Interviewer: Which surface does this 71-residue minibinder cover on its target, a putative HNH endonuclease from Skunavirus?

The target sequence is: MTKLRKFIKYKEKYMVSDDGEVWEIQKNNLKKKPLSKNNHGYLYTSINGKPLGVHRIVLEAFTGYSSEEIDHKDRNKANNCLSNLEYVSHKENVRRYNSKKVKWGDKEYNSLTEVALIVGEKTTGGISRRIKKGYKLRGMKIEFI

The starting binder is: QELLKAHEKAAMKKYPGDLDAVLAAAKAGDTKKAAELLEKVTIKIVLDYIKLGIDDFDIANFIKKYAQSRQ

Folding the sequences together gives this model.
Amino acid sequence: MTKLRKFIKYKEKYMVSDDGEVWEIQKNNLKKKPLSKNNHGYLYTSINGKPLGVHRIVLEAFTGYSSEEIDHKDRNKANNCLSNLEYVSHKENVRRYNSKKVKWGDKEYNSLTEVALIVGEKTTGGISRRIKKGYKLRGMKIEFI
Amino acid sequence: QELLKAHEKAAMKKYPGDLDAVLAAAKAGDTKKAAELLEKVTIKIVLDYIKLGIDDFDIANFIKKYAQSRQ
Repeated sequence: MTKLRKFIKYKEKYMVSDDGEVWEIQKNNLKKKPLSKNNHGYLYTSINGKPLGVHRIVLEAFTGYSSEEIDHKDRNKANNCLSNLEYVSHKENVRRYNSKKVKWGDKEYNSLTEVALIVGEKTTGGISRRIKKGYKLRGMKIEFI
Repeated sequence: QELLKAHEKAAMKKYPGDLDAVLAAAKAGDTKKAAELLEKVTIKIVLDYIKLGIDDFDIANFIKKYAQSRQ
């Protein structure tokens, strides 16, 4: 056992662990809250009667509120360990998406932006849509790595 | 800081059986049992800390200090 845990109080009624658990404070007990996964792979639970992403809960509890978007460093949206989370701007989050490695045909490319440049597209939106829908690009399969 | 140290010492005195069981399971290599026992005693200590108005608890540091005190 080397998984080391910190707990911090969040919004009066909850304790949040740095490995992504949310607990509700009751009079003489702590109860682990169930987590739900949405269609995009994010984990959610209720906070004061409203759904809130666990990534938001963890990062706010330990580092304070920010209106910025939150990035999962390992791209696993279910991994809400504090060390895996960081606040990023919307522009930076889009830039990171466009910088993900891509396999197109049998070759790897360093970014979606690189492929867009090769095919002569000014933006990545059309190629991104093809990846999301499973469509080919110029007759070859394209997918994130 | 001095107040936090006093509360840590009090918690270590309140649950020595539970804490020793965690250390024994870890020494025996029974990591599943050690984790289960650690979670149970953690809940007890966190609830005590909440009653004292202490908003955070570093279980890693707590267990490390407890293990050192038992050498």

Designer: It covers a patch of strands and loops near the target's N-terminus. The binder's third helix lies across target F7, M15, W23, I25 and L30, while binder residues 55 to 59 form backbone hydrogen bonds with target K9, F7 and R5. All structures and outcomes here are computed predictions, untested by experiment.

Interviewer: Each round is compared with the best design so far, the template. The first mutation is D56S, at a binder strand residue resting against target I8. Does it outperform the start?

Designer: Yes, it is predicted to, and it becomes the template. Serine still touches I8, while binder T42 loses contact with target F7. These contacts don't explain the gain.

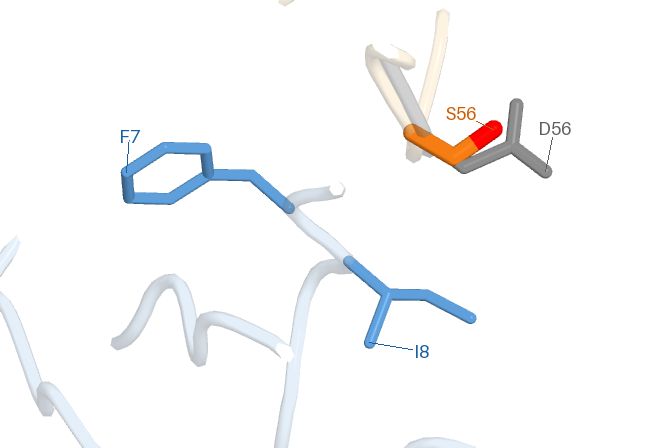
D56S is shown with target F7 and I8, the old side chain in gray, the new one in orange and target residues in blue. Dashes in these pictures mark polar contacts in a single prediction; the text goes by what most predictions agree on, which may be fewer bonds.

Interviewer: Binder loop residue D55 makes a salt bridge and a backbone bond with target K9. I59, in the fourth helix, touches target R5 and bonds to its backbone. Tell me if D55E/I59P compromises binding.

Designer: Yes, predicted binding is compromised. E55 keeps the backbone bond without the salt bridge, and proline, which has no amide hydrogen, loses the bond to R5. Binder E39 also trades target W23 and K32 for R5. Either mutation could be responsible.

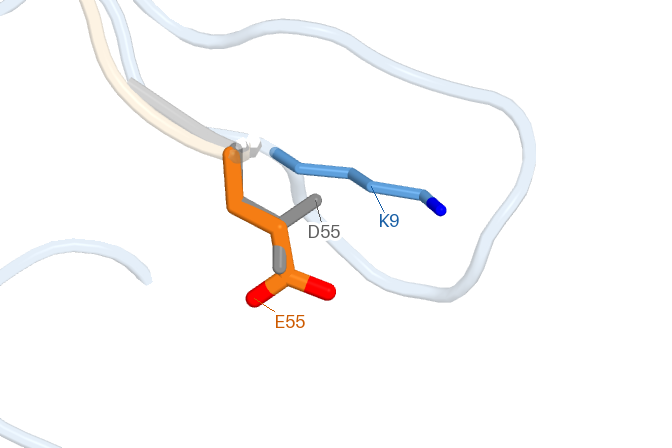
D55E is shown beside target K9.

Interviewer: What would you expect from D55M alone, at that same contact with target K9?

Designer: Probably weaker binding. Methionine keeps the backbone bond and still touches K9, but cannot form the salt bridge, and binder E39 loses its bridge to target K32. A short polar side chain may suit this loop better.

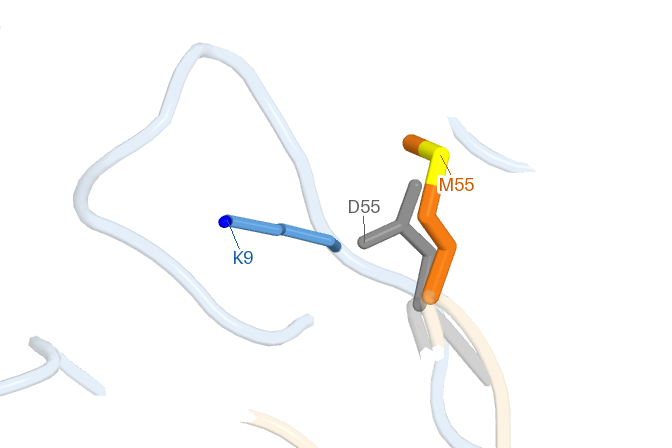
D55M is shown next to target K9.

Interviewer: V46, in the binder's third helix, sits against target M15 and L30. Is V46E a gain or a loss?

Designer: Seemingly a large loss, with no reliable bound arrangement predicted. Pressing a charge against those hydrophobic side chains probably costs too much.

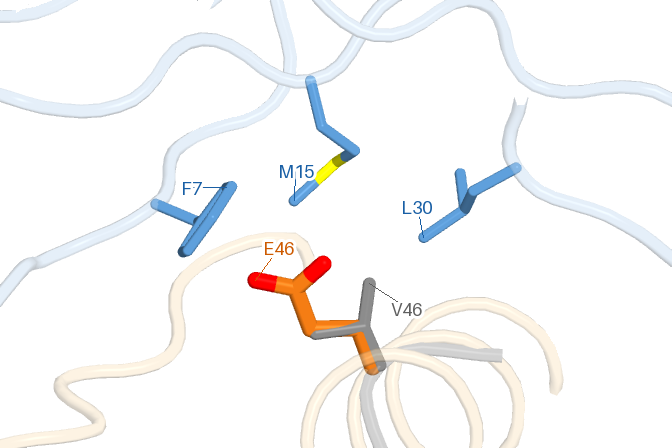
V46E is overlaid on the earlier design's pose, with target F7, M15 and L30.

Interviewer: A60, in the fourth helix, touches target L4. Would A60F make the binder better?

Designer: Probably not; predicted binding looks unchanged, so the template keeps alanine. Phenylalanine also touches L4, while binder T42 regains target F7 and E39 loses its bridge to target K32. The extra bulk appears to buy nothing.

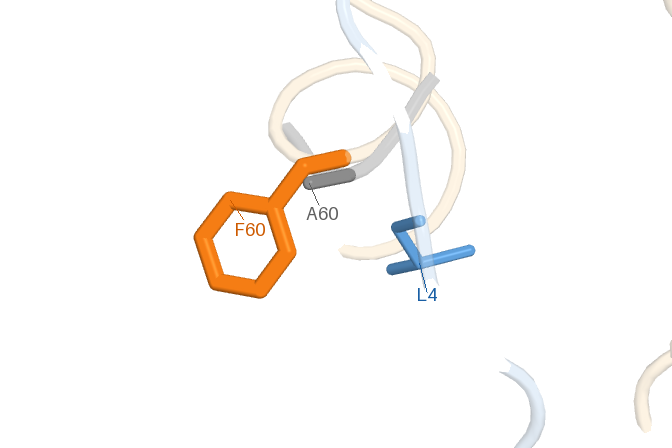
A60F is shown beside target L4.

Interviewer: D55A removes the carboxylate that pairs with target K9. Does it outperform the template?

Designer: No, it is predicted to underperform. Its placement is too uncertain to read contacts from, but the result fits a preference for a short polar residue here.

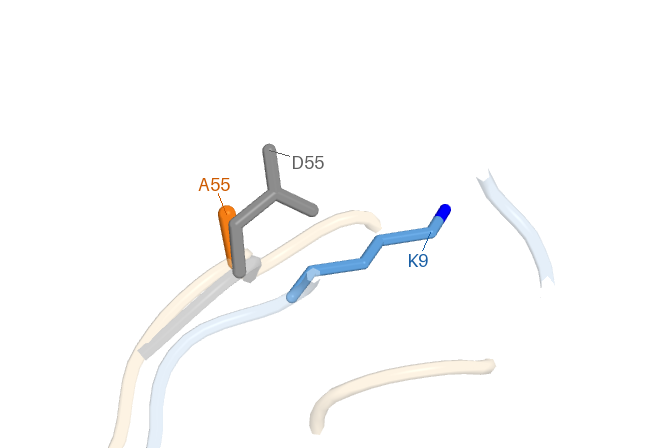
D55A is shown with target K9.

Interviewer: Tell me if V46N, replacing the valine against target M15 and L30, compromises binding.

Designer: Yes, severely in the prediction, which gives no dependable complex. Asparagine is neutral, so charge cannot be the whole problem at this position. The patch seems to need a hydrophobic partner.

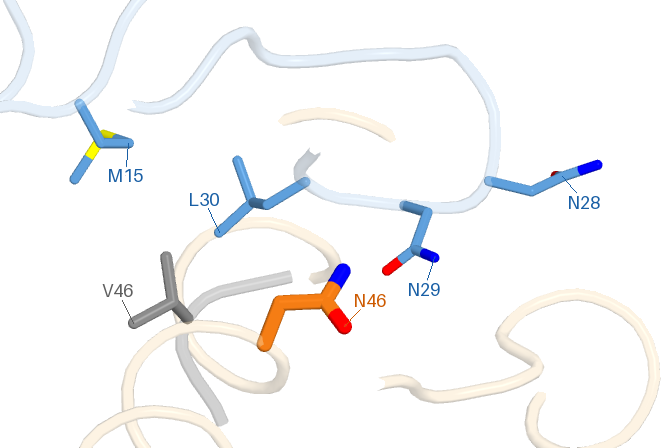
V46N is shown with target M15, N28, N29 and L30.

Interviewer: Binder I59 leans on target R5 and shares a backbone bond with it. What would you expect I59S to do to binding?

Designer: Probably strengthen it, and the mutation joins the template. Serine gives up the packing but keeps the backbone bond, and binder T42 touches target F7 again. A small polar residue may fit more comfortably beside the target's backbone.

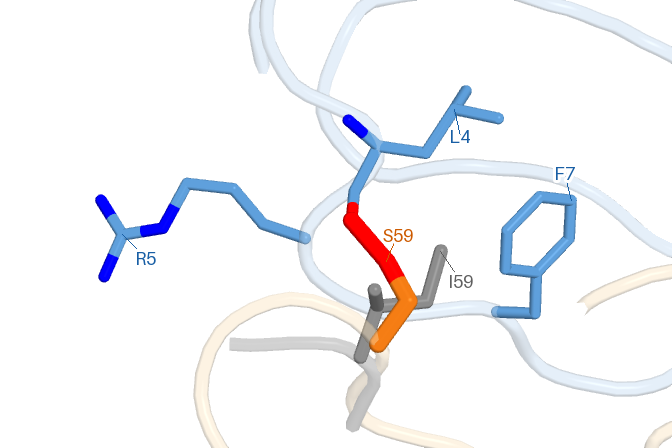
I59S is shown with target L4, R5 and F7.

Interviewer: S59 now holds that bond, and binder A60 only grazes target L4 and R5. Is S59W/A60Y a gain or a loss?

Designer: Seemingly a loss in predicted binding. Tryptophan keeps the bond and lies against L4 and R5, while tyrosine just brushes R5. Two large rings may crowd this edge, though their effects can't be separated.

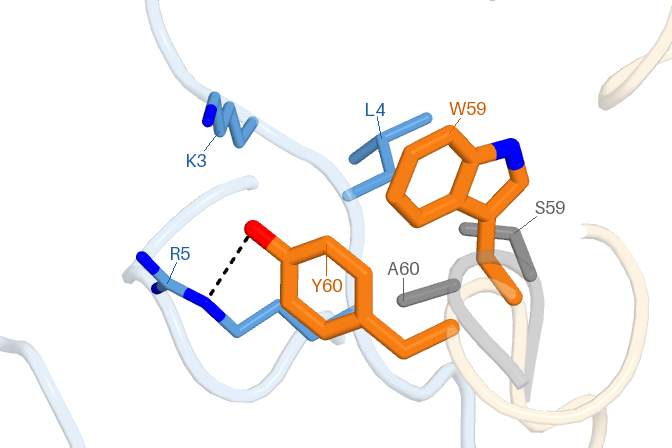
S59W/A60Y is shown with target K3, L4 and R5.

Interviewer: E39, in the third helix, rests on target W23 and bridges to target K32, but sits near the target's acidic E21. Binder strand residue F57 shares a backbone bond with target F7. Would E39R/F57Y make the binder better?

Designer: Probably not; it looks worse in the prediction. Arginine keeps W23 and pairs with E21, but brings its positive charge close to target R5 and K32. Tyrosine preserves the backbone bond. Repulsion is a plausible cause, although F57Y may contribute.

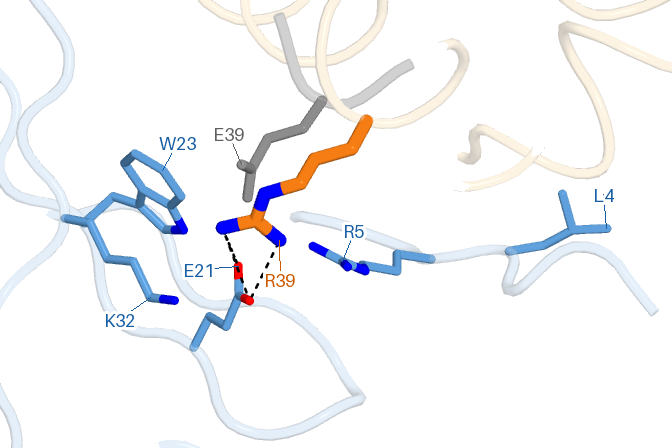
E39R is shown with target R5, E21, W23 and K32.

Interviewer: D58, in the binder's strand, lies against target K6. Does D58Y outperform the template?

Designer: No, it is predicted to fall far short, and its position on the target is unresolved. A small acidic residue probably suits the neighbouring lysine better than a bulky neutral ring does.

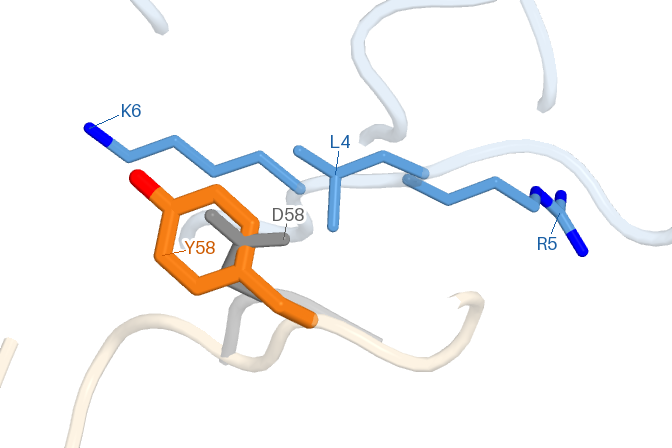
D58Y is shown with target L4, R5 and K6.

Interviewer: Binder A60 still only skims target L4 and R5. Tell me if A60G compromises binding.

Designer: It doesn't; it strengthens predicted binding and is carried forward. Glycine has the same faint contacts, and binder T31 now reaches target M1. Removing the methyl group may let the backbone settle differently, but the local contacts offer no clear explanation.

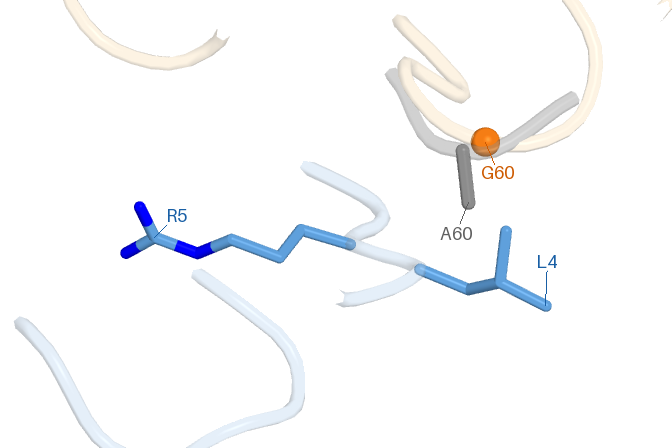
A60G is shown beside target L4 and R5.

Interviewer: In this template, S59 bonds to the backbone of target R5 through both its own backbone and its hydroxyl. K64, in the same binder helix, has no lasting target contact. What would you expect from S59P/K64N?

Designer: Probably much weaker binding. Proline touches target R5 and F7 but makes neither hydrogen bond, N64 finds no steady partner, and binder T31 leaves target M1. The missing bonds are the likeliest cause, though this pair doesn't isolate the proline.

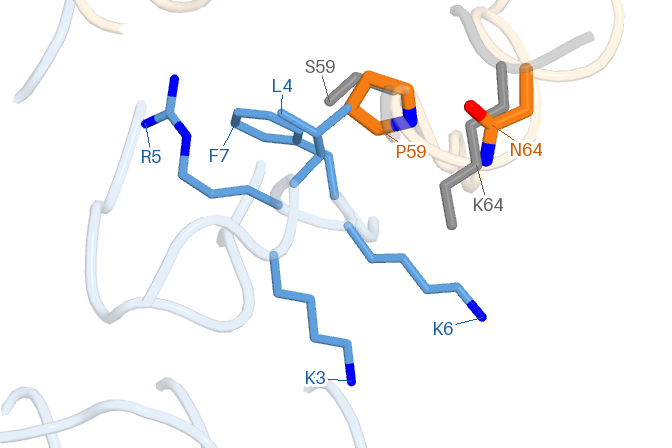
S59P/K64N is shown with target K3, L4, R5, K6 and F7.

Interviewer: I50, in the third helix, contacts target M15 and I25, and binder D55 still bridges to target K9. Is I50L/D55T a gain or a loss?

Designer: Seemingly a gain in predicted binding, and both mutations enter the template. Leucine keeps M15 and I25 and also reaches K9. Threonine retains the packing and backbone bond with K9, although the salt bridge goes, as does binder T31's contact with target M1. Broader packing and a residue that is still short and polar may compensate, but neither mutation can take the credit alone.

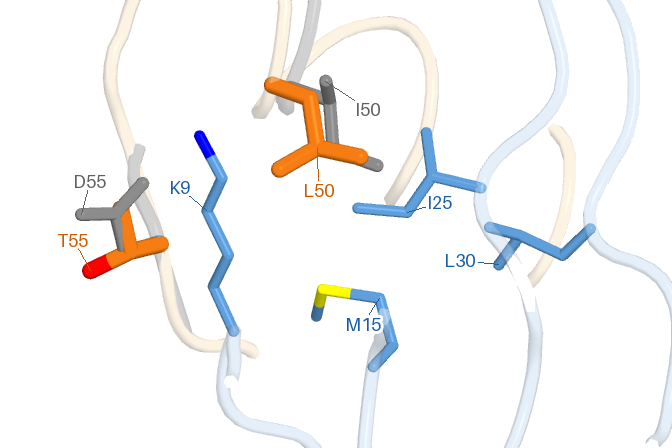
I50L/D55T is shown with target K9, M15, I25 and L30.

Interviewer: Neither A10, in the binder's first helix, nor K64 touches the target consistently. Would A10K/K64N make the binder better?

Designer: Probably not; modelled binding looks unchanged, and the template stays. K10 has no stable contact, and N64 only brushes target T2 and L4. Both seem peripheral, which also points to proline as the trouble in S59P/K64N.

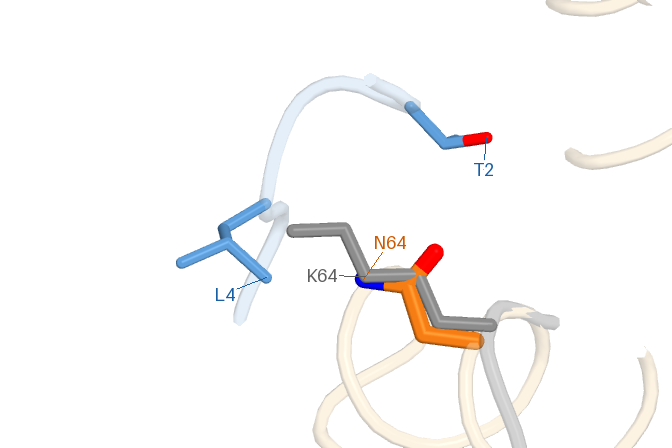
K64N is shown with target T2 and L4.

Interviewer: I63, in the binder's fourth helix, makes glancing contact with target M1. Does I63V outperform the template?

Designer: No, they are predicted to perform alike, so isoleucine stays. The shorter valine loses that contact, which apparently contributes little.

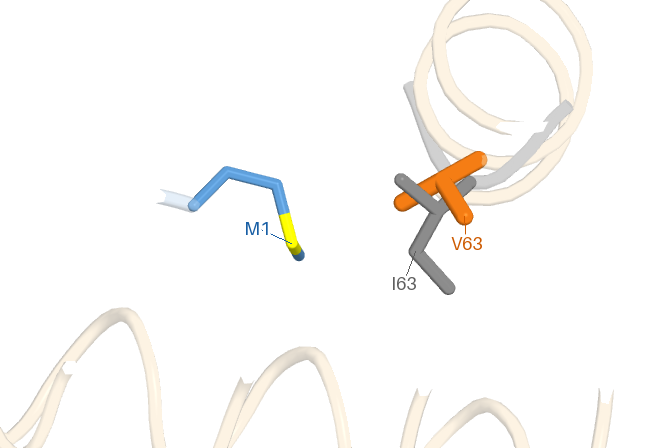
I63V is shown with target M1.

Interviewer: L47, in the binder's third helix, nestles against target N28, N29 and L30. Tell me if L47S compromises binding.

Designer: Yes, predicted binding is badly compromised, and no trustworthy placement emerges. Serine is probably too small and polar to cover the surface that leucine does.

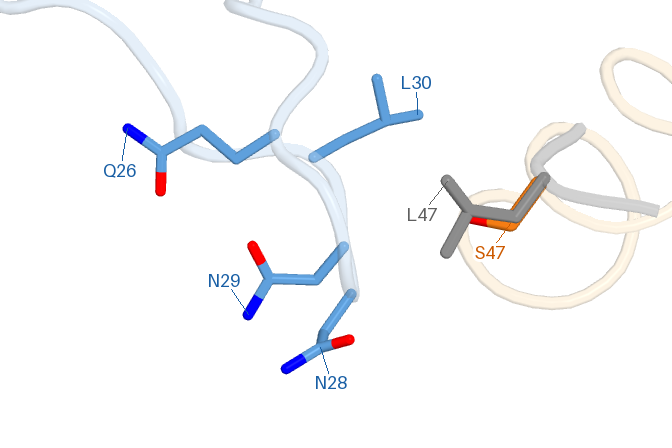
L47S is shown with target Q26, N28, N29 and L30.

Interviewer: What would you expect from L47Q, replacing the same leucine against target N28, N29 and L30?

Designer: Probably weaker binding. Glutamine keeps N29 and L30 and hydrogen-bonds to the L30 backbone, but loses N28. Binder V46, L50 and K51 pick up target F7, L30 and N28 respectively, while E39 loses target W23 and K32. Glutamine's length may explain why it costs less than serine, yet the hydrophobic leucine still appears to fit best.

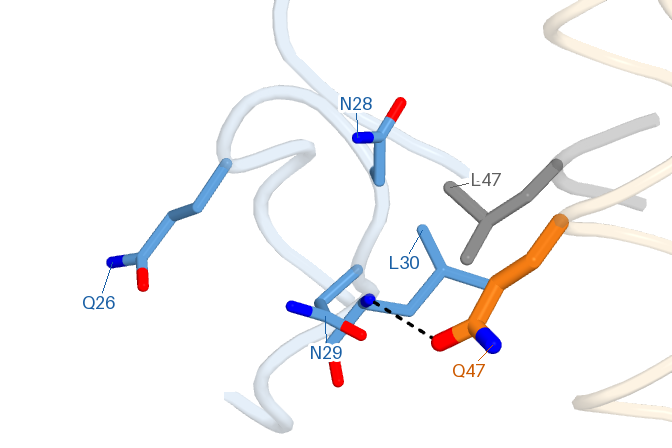
L47Q is shown with target Q26, N28, N29 and L30.

Interviewer: Which design ranks highest overall?

Designer: The one carrying I50L/D55T/D56S/I59S/A60G. It is predicted to bind far better than the start, and its interface is modelled with confidence.

Its sequence is: QELLKAHEKAAMKKYPGDLDAVLAAAKAGDTKKAAELLEKVTIKIVLDYLKLGITSFDSGNFIKKYAQSRQ

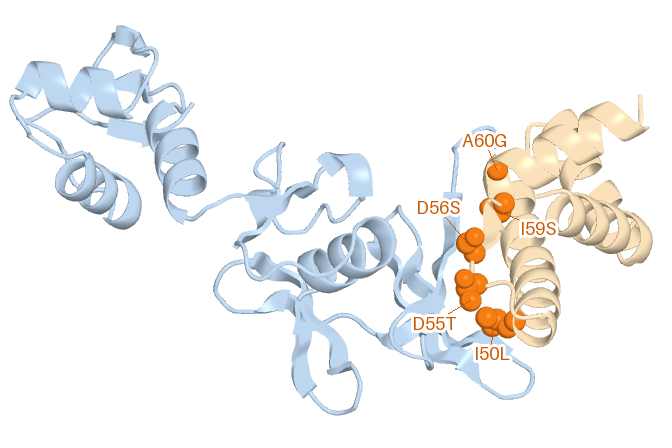
The whole final complex is shown with the target in pale blue, the binder in pale orange and side chains that differ from the start as orange spheres.

Interviewer: What does this target want from a binder?

Designer: The predictions favor a hydrophobic helix face beside a run of backbone hydrogen bonds. On the helix, binder T42, I43, V46, L47 and L50 cover target F7, M15, W23, I25 and L30. Keep 46 and 47 hydrophobic, since polar replacements fare worse even when they add a hydrogen bond. Glutamate seems to suit 39, where it rests on target W23 and, in the final design, bridges to target R5 and K32.

Along the strand edge, binder positions 55, 57 and 59 pair with the backbone of target K9, F7 and R5. The favored side chains around F57 are small: serine at 56 and 59, aspartate at 58 beside target K6, and glycine at 60. Position 55 seems to prefer a short polar residue, either aspartate or, alongside L50, threonine. The predictions argue against methionine or alanine at 55, tyrosine at 58, proline at 59, and large rings at 59 and 60 together.